The target is a bacterial ABM domain-containing protein. The site lies across a helical stretch and a neighbouring strand, where hydrophobic side chains mix with polar ones, notably glutamines.

Target sequence: MNIKTGNVGFHVAFRVPNDDINRMESFLETHQNFMRETHHIEGTVEPVVLCYAVMKSPEFNNPLDPNSGETGHTLYGLTEVYNGPEGVQMHMQLGQQREKMFAELVSLTGAYCVSGIIGAPVIKSM

The starting design, a 65-residue minibinder: MSNLERVRRLLEKFKDNESKYKLLKFMEKVIKKAEKPNDRKSKILLVILIYYIDFQEEKAEKEEN

Co-folded model of the target and the binder:
């Protein structure tokens, strides 16, 4: 797996009240299963996902001090990288066909998304 | 054509498909909210939803041909 300049990806960050963690993580499990069923991790047949990662952390009152207490929210970051815009388009099309999952993504994004870069080029890599 | 007009055309097309109609009605609300300068969530969500609108329009055009 080589990520390089000109690849295209997206990142979506969520800030989720702790009461809603189970809902969010149920969606993330469904989304990971969708990814495993529909995306290749290597080869030449799109969509090939070069990076799929979900990161999770409690939100601390001071983000530089884990002893500063928690806000009662949990942070998630979803990152995906594809060879190019075709891969992102195929990812989106495949996801939309999973109508229940897509509706939940739309709902959770509307409720808890705090940042997003969608369909953007990779400009630095190693 | 504005994104609102595009969604309203899709609403008419899918008036008998309950799940798509509900989603498109939600998209109509998101498009209106995204016009507000301080509604970053709606603007981000709109980017995702444009992929959906594009796909449904493409599919409809292919079915006509």
């Amino acid at each position: 797996m080589n990520i390089k300049t000109g690849n295209v990806g997206f990142h979506v960050a969520f800030r989720v009240p702790n009461d809603d963690i189970n809902r969010m993580e149920s969606f993330l499990e469904t989304h990971q299963n969708f990814m495993r069923e529909t995306h290749h991790i290597e080869g030449t047949v799109e969509p090939v996902v070069l990076c799929y990662a979900v990161m999770k952390s409690p939100e601390f009152n001071n983000p530089l001090d884990p002893n500063s207490g928690e806000t009662g929210h949990t942070l998630y970051g979803l990152t995906e990288v594809y060879n190019g815009p075709e891969g992102v388009q195929m990812h989106m099309q495949l996801g939309q066909q999973r109508e229940k999952m897509f509706a939940e993504l739309v709902s959770l994004t509307g409720a808890y998304c705090v940042s997003g870069i969608i369909g953007a080029p990779v400009i630095k890599s190693m | 054509m504005s994104n609102l007009e595009r969604v309203r055309r899709l609403l008419e097309k899918f008036k008998d498909n309950e799940s798509k109609y509900k989603l498109l009605k939600f998209m109509e609300k998101v498009i209106k909210k995204a016009e507000k300068p301080n509604d970053r969530k709606s603007k981000i969500l709109l980017v995702i939803l444009i992929y959906y609108i594009d796909f449904q329009e493409e599919k409809a055009e292919k079915e006509e041909n």

The binder meets the target through its second and third helices. All structures and binding effects here are computed, and however believable, none has been measured. Each round alters the running best, initially the starting design.

Problem, round 1: What does Arg40→Val, in the binder's third helix, do?

Solution: It is predicted to improve binding and is carried forward. Arginine has no stable partner, whereas valine grazes Val114 on the target's strand. A compact nonpolar side chain may suit that neighbour better than a long charged one.

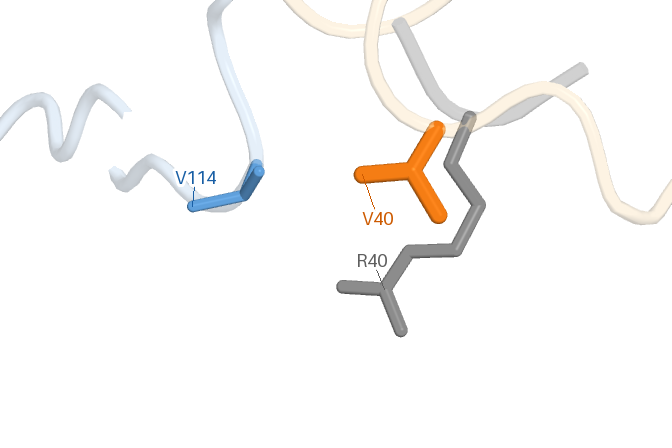
Arg40→Val beside target Val114, with the old side chain gray, the new one orange and the target blue. Here and below, any dashes link polar atoms that lie close in one sampled model; the text goes by what most predictions agree on, which may be fewer bonds.

Problem, round 2: How does Lys41→Ile + Tyr51→Ser, in the same helix, fare?

Solution: This is a far poorer predicted binder. In the running best, Lys41 hydrogen-bonds to the backbone of target Ala111 and touches Cys113, while Tyr51 covers target Val88, Gln89 and Met92. The variant cannot be placed reliably. Losing the broad ring is a plausible cause, but neither change is isolated.

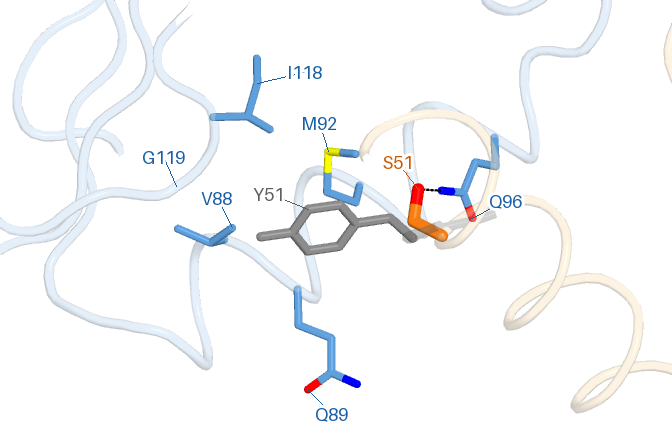
Tyr51→Ser with target Val88, Gln89 and Met92.

Problem, round 3: What if the binder takes Ile48→Tyr + Tyr51→Leu?

Solution: The pair is expected to hurt badly. Binder Ile48 normally rests against target Phe102 and Ile118, and the variant has no dependable binding geometry. Tyrosine may crowd that hydrophobic spot, while leucine may cover less surface than the ring at 51.

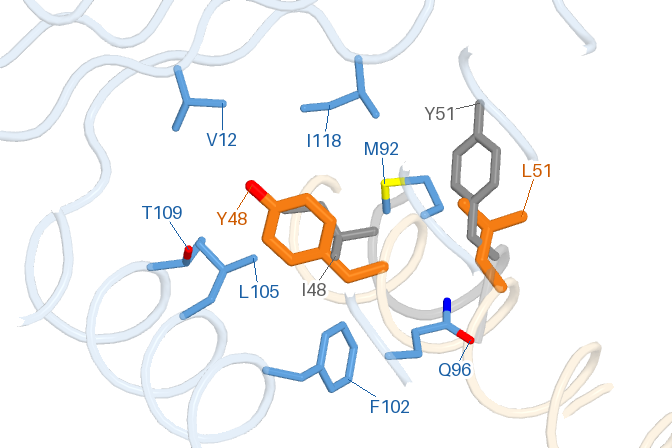
Ile48→Tyr + Tyr51→Leu near target Met92, Phe102 and Ile118.

Problem, round 4: What comes of Ile48→Ser + Phe55→Asn, also in the third helix?

Solution: Binding is predicted to be greatly impaired. Besides the Ile48 contacts, this puts at stake those of binder Phe55 with target Gln93 and Gln96. No trustworthy complex emerges, perhaps because two small polar residues offer too little surface to bury.

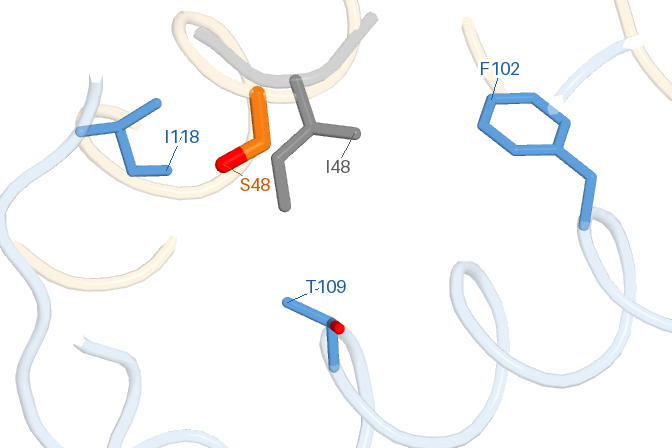
Ile48→Ser, overlaid on the earlier pose, with target Phe102, Thr109 and Ile118.

Problem, round 5: Does Lys41→Pro + Tyr52→Phe help or hurt?

Solution: It is expected to help, and both changes join the running best. Pro41 gives up lysine's hydrogen bond and sits against target Gly110, while Phe52 keeps tyrosine's partners, target Gln96 and Phe102. Binder Val40, Ile44 and Leu45 settle against target Val114, Thr109 and Gly110 respectively, though Ile44 leaves Ser115. Proline is often tolerated near the start of a helix and may seat this end more snugly, but its share of the gain is unknown.

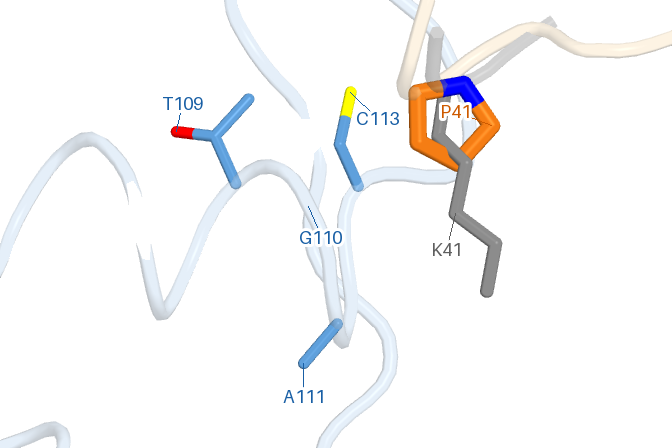
Lys41→Pro with target Thr109, Gly110, Ala111 and Cys113.

Problem, round 6: What follows from Val40→Arg + Pro41→Lys, restoring both starting residues?

Solution: The result is a much poorer predicted binder. Lys41 regains its bond to the backbone of target Ala111, but Arg40 abandons target Val114, and binder Ile44 and Leu45 lose target Thr109 and Gly110. Close packing here appears to be worth more than that hydrogen bond.

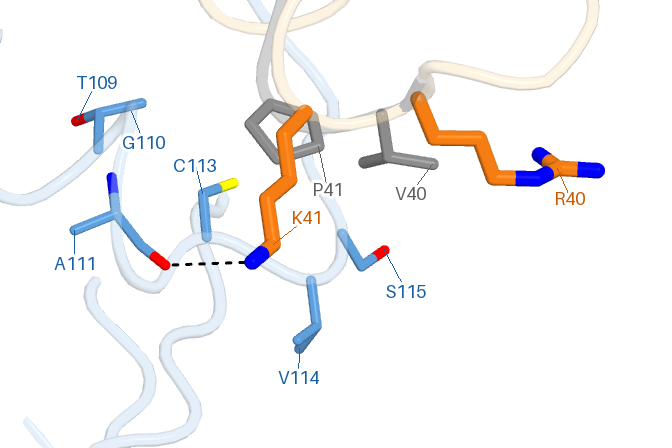
Val40→Arg + Pro41→Lys near target Gly110, Ala111 and Val114.

Problem, round 7: How about Pro37→Lys + Gln56→Phe, in a binder loop and the third helix respectively?

Solution: They are predicted to impair binding severely. Gln56 hydrogen-bonds to target Gln96, which phenylalanine only brushes. Pro37 has no lasting contact, and lysine scarcely reaches target Gly110. A new salt bridge from binder Lys22 to target Glu99 evidently does not compensate for lost bonding and packing.

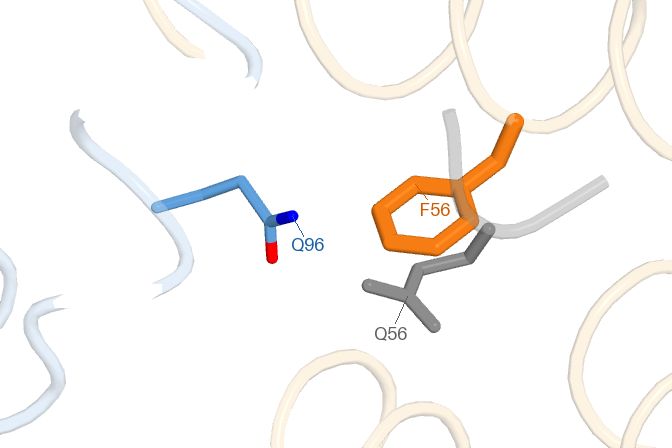
Gln56→Phe beside target Gln96.

Problem, round 8: What is the effect of Leu23→Ile + Pro37→Lys + Phe52→Tyr, the first in the second helix?

Solution: This set is expected to hurt greatly. Binder position 23 exchanges target Phe102 and Val106 for a faint touch on Glu99, and Lys37 again skims target Gly110. Tyr52 keeps target Gln96, but both it and binder Ile48 lose Phe102. The second helix gains other contacts, suggesting a shifted fit that no single change can yet be blamed for.

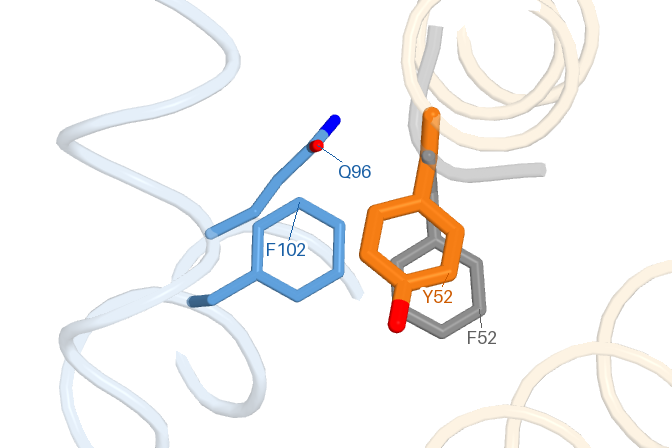
Phe52→Tyr with target Gln96 and Phe102.

Problem, round 9: Where does Ile48→Leu + Asp54→Glu + Gln56→Phe lead?

Solution: It gives a far poorer predicted binder, with no reliable placement on the target. Binder Asp54 has no regular partner, so suspicion falls more naturally on disturbed packing at 48 and the lost hydrogen-bonding group at 56.

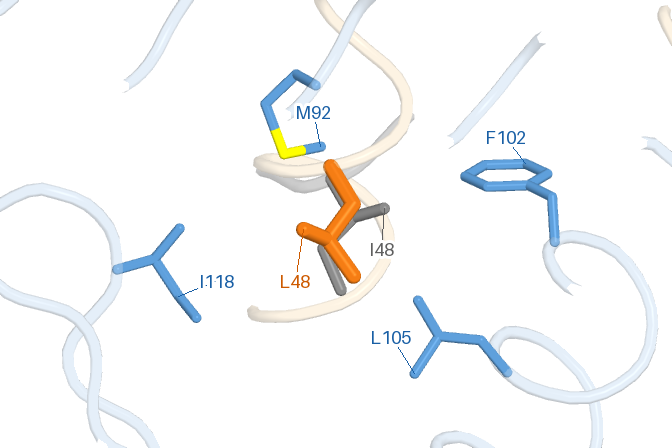
Ile48→Leu among target Met92, Phe102, Leu105 and Ile118.

Problem, round 10: What happens with Asp54→Glu + Phe55→Leu, late in the third helix?

Solution: A large loss of binding is predicted. Binder position 54 still makes no stable contact. Leu55 keeps target Gln93 but trades Gln96 for Met92. A flat ring may lie across the glutamines better than a branched chain does.

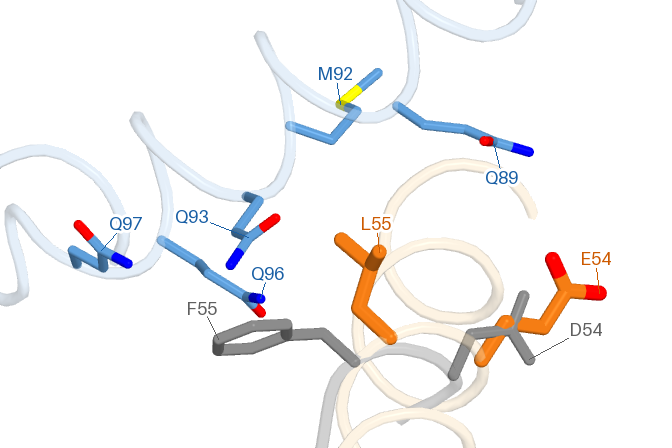
Asp54→Glu + Phe55→Leu near target Met92, Gln93 and Gln96.

Problem, round 11: And with Leu23→Ile + Phe55→Leu?

Solution: These too are expected to hurt considerably. Ile23 holds target Phe102 but loses Val106, and Leu55 holds target Gln93 but loses Gln96. The repetition points toward leucine at 55, although it is never tested alone.

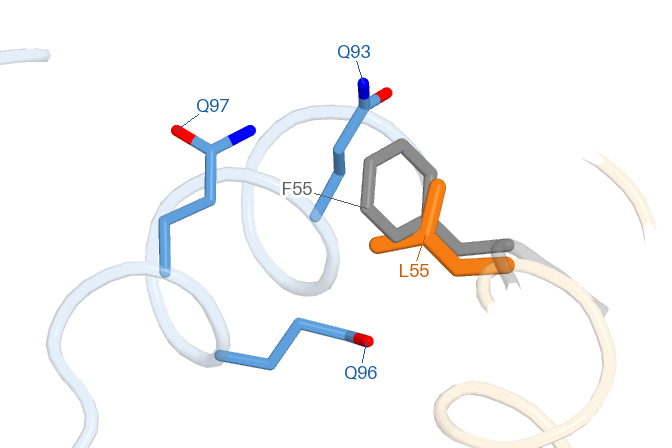
Phe55→Leu with target Gln93, Gln96 and Gln97.

Problem, round 12: How does Ile48→Leu + Tyr51→Leu compare with the running best?

Solution: It is a much poorer predicted binder. Its pose is too uncertain to show what becomes of the contacts around target Phe102 and Met92. Both replacements are hydrophobic, which suggests that this surface needs particular shapes as well as nonpolar chemistry.

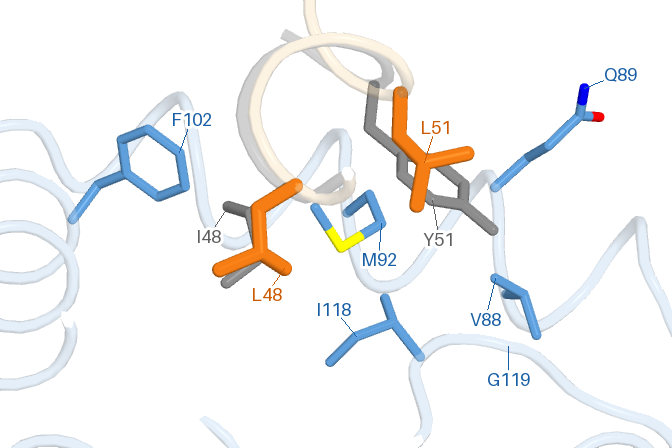
Ile48→Leu + Tyr51→Leu with target Val88, Met92, Phe102 and Ile118.

Problem, round 13: What does Phe55→Thr + Gln56→Asn do?

Solution: It is predicted to impair binding. Thr55 replaces the ring's packing with a hydrogen bond to target Gln96, while the shorter Asn56 loses its own bond to that residue. The new bond may explain why the setback is milder than in the rounds with leucine at 55.

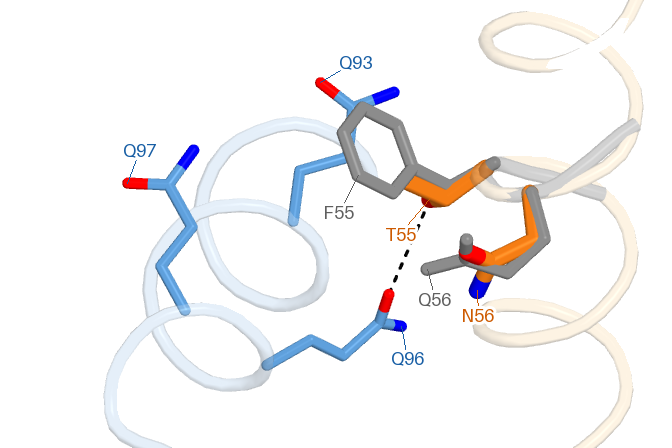
Phe55→Thr + Gln56→Asn beside target Gln93, Gln96 and Gln97.

Problem, round 14: Which way does Val40→Ile + Tyr51→Phe move the design?

Solution: It becomes a poorer predicted binder. Ile40 only skims target Val114 and Ser115. Phe51 retains target Met92 but loses Val88 and Gln89, and binder Ile48 slips off target Ile118. The tyrosine hydroxyl may extend the ring's reach, or isoleucine may be too bulky at 40.

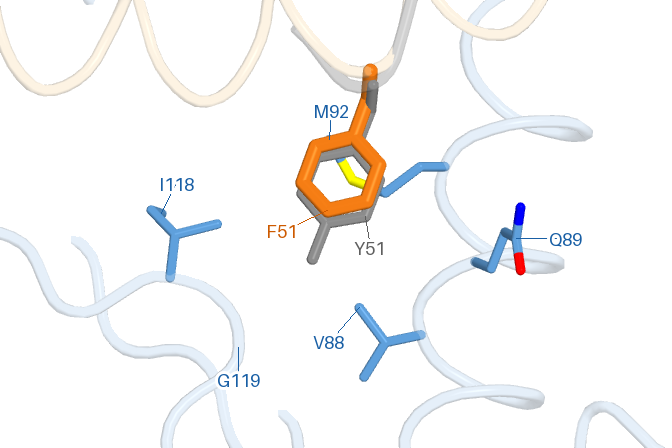
Tyr51→Phe with target Val88, Gln89, Met92 and Ile118.

Problem, round 15: What does Ile48→Leu do alone?

Solution: It is expected to hurt. Leucine keeps target Ile118 but meets Met92 in place of Phe102. Since the two side chains are isomers, the position of the branch probably decides the fit.

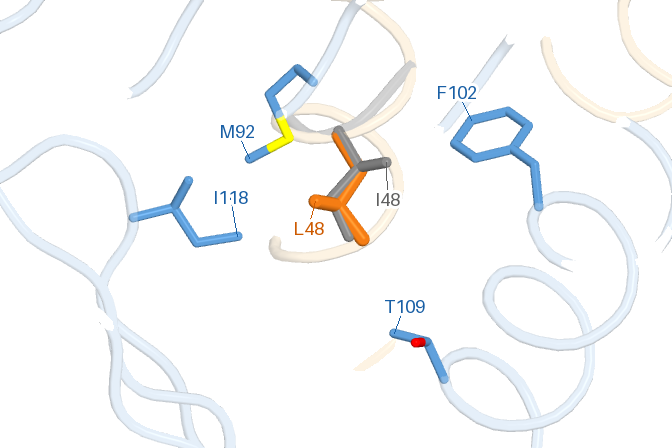
Ile48→Leu with target Met92, Phe102, Thr109 and Ile118.

Problem, round 16: How does Leu23→Ile + Phe26→Ile + Phe52→Tyr, spanning both contact helices, fare?

Solution: It is a better predicted binder and becomes the running best. Ile23 keeps target Phe102 and swaps Val106 for Ala103. Ile26 retains target Val106, and Tyr52 retains target Gln96 and Phe102, although binder Ile48 loses target Ile118. Round 8 shares two of these changes, so the contrast presumably comes from adding Ile26, keeping Pro37, or both.

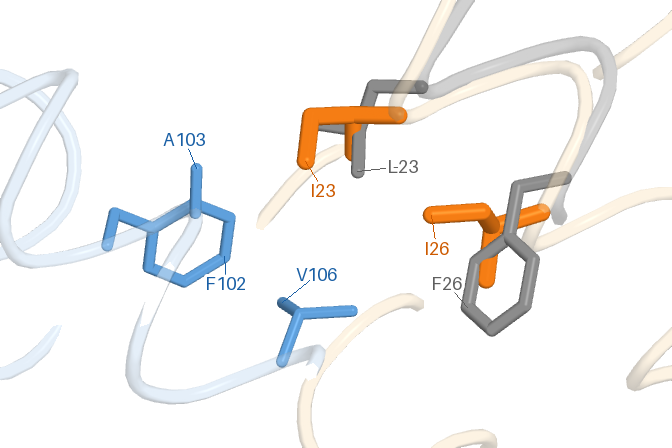
Leu23→Ile + Phe26→Ile with target Phe102, Ala103 and Val106.

Problem, round 17: What is the effect of Gln56→Phe by itself?

Solution: It is predicted to impair binding sharply, leaving no credible pose. Binder Gln56 now only brushes target Gln96, so that contact hardly explains so large an effect. A bulky nonpolar ring may be unwelcome at this polar edge, consistent with rounds 7 and 9.

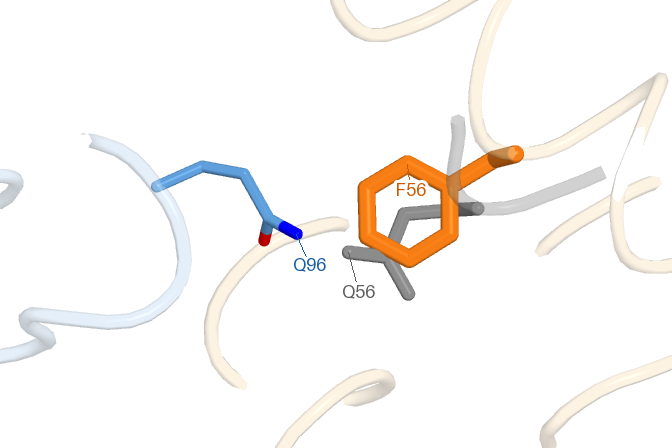
Gln56→Phe next to target Gln96.

Problem, round 18: What about Pro37→Lys on its own?

Solution: This change is expected to hurt badly. Neither residue holds a target contact, yet the second helix changes partners. Binder Ser19 loses a hydrogen bond to target Glu99, and Ile23 and Ile26 leave target Ala103 and Val106, while new contacts form with Glu99 and Phe102. Proline's rigidity may keep the two helices aligned, which also fits rounds 7 and 8.

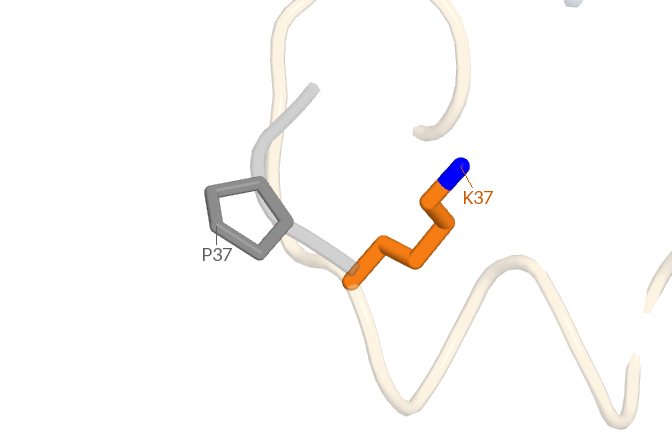
Pro37→Lys, with the old binder overlaid on the new pose and no target residue near enough to draw.

The overall best is the design from round 16, a far better predicted binder than the start. It carries Leu23→Ile + Phe26→Ile + Arg40→Val + Lys41→Pro, with position 52 back at tyrosine.

Final sequence: MSNLERVRRLLEKFKDNESKYKILKIMEKVIKKAEKPNDVPSKILLVILIYYIDFQEEKAEKEEN

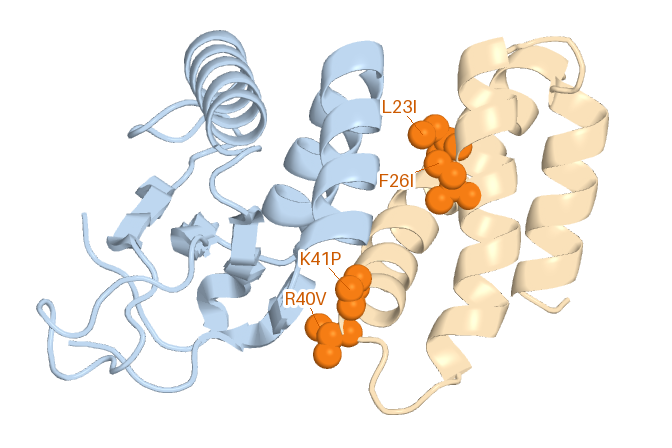
The final complex, with the target pale blue, the binder pale orange and side chains that differ from the start as orange spheres.

The predictions favor a closely shaped hydrophobic face. Binder Ile23, Ile48, Leu49 and an aromatic ring at 52 gather around target Phe102, while Ile26 and Leu45 cover target Val106. Binder Ile44 and Val47 meet the strand at target Ile118, and compact Val40 and Pro41 fit against target Val114 and Gly110. Toward the other end, the predictions favor binder Tyr51 over target Val88, Gln89 and Met92, and Phe55 across target Gln93 and Gln96, with glutamine at 56 and proline in the loop at 37. They argue against long charged residues together at 40 and 41, any tested replacement for Ile48, lysine at 37, phenylalanine at 56, and combinations that remove the rings at 51 or 55.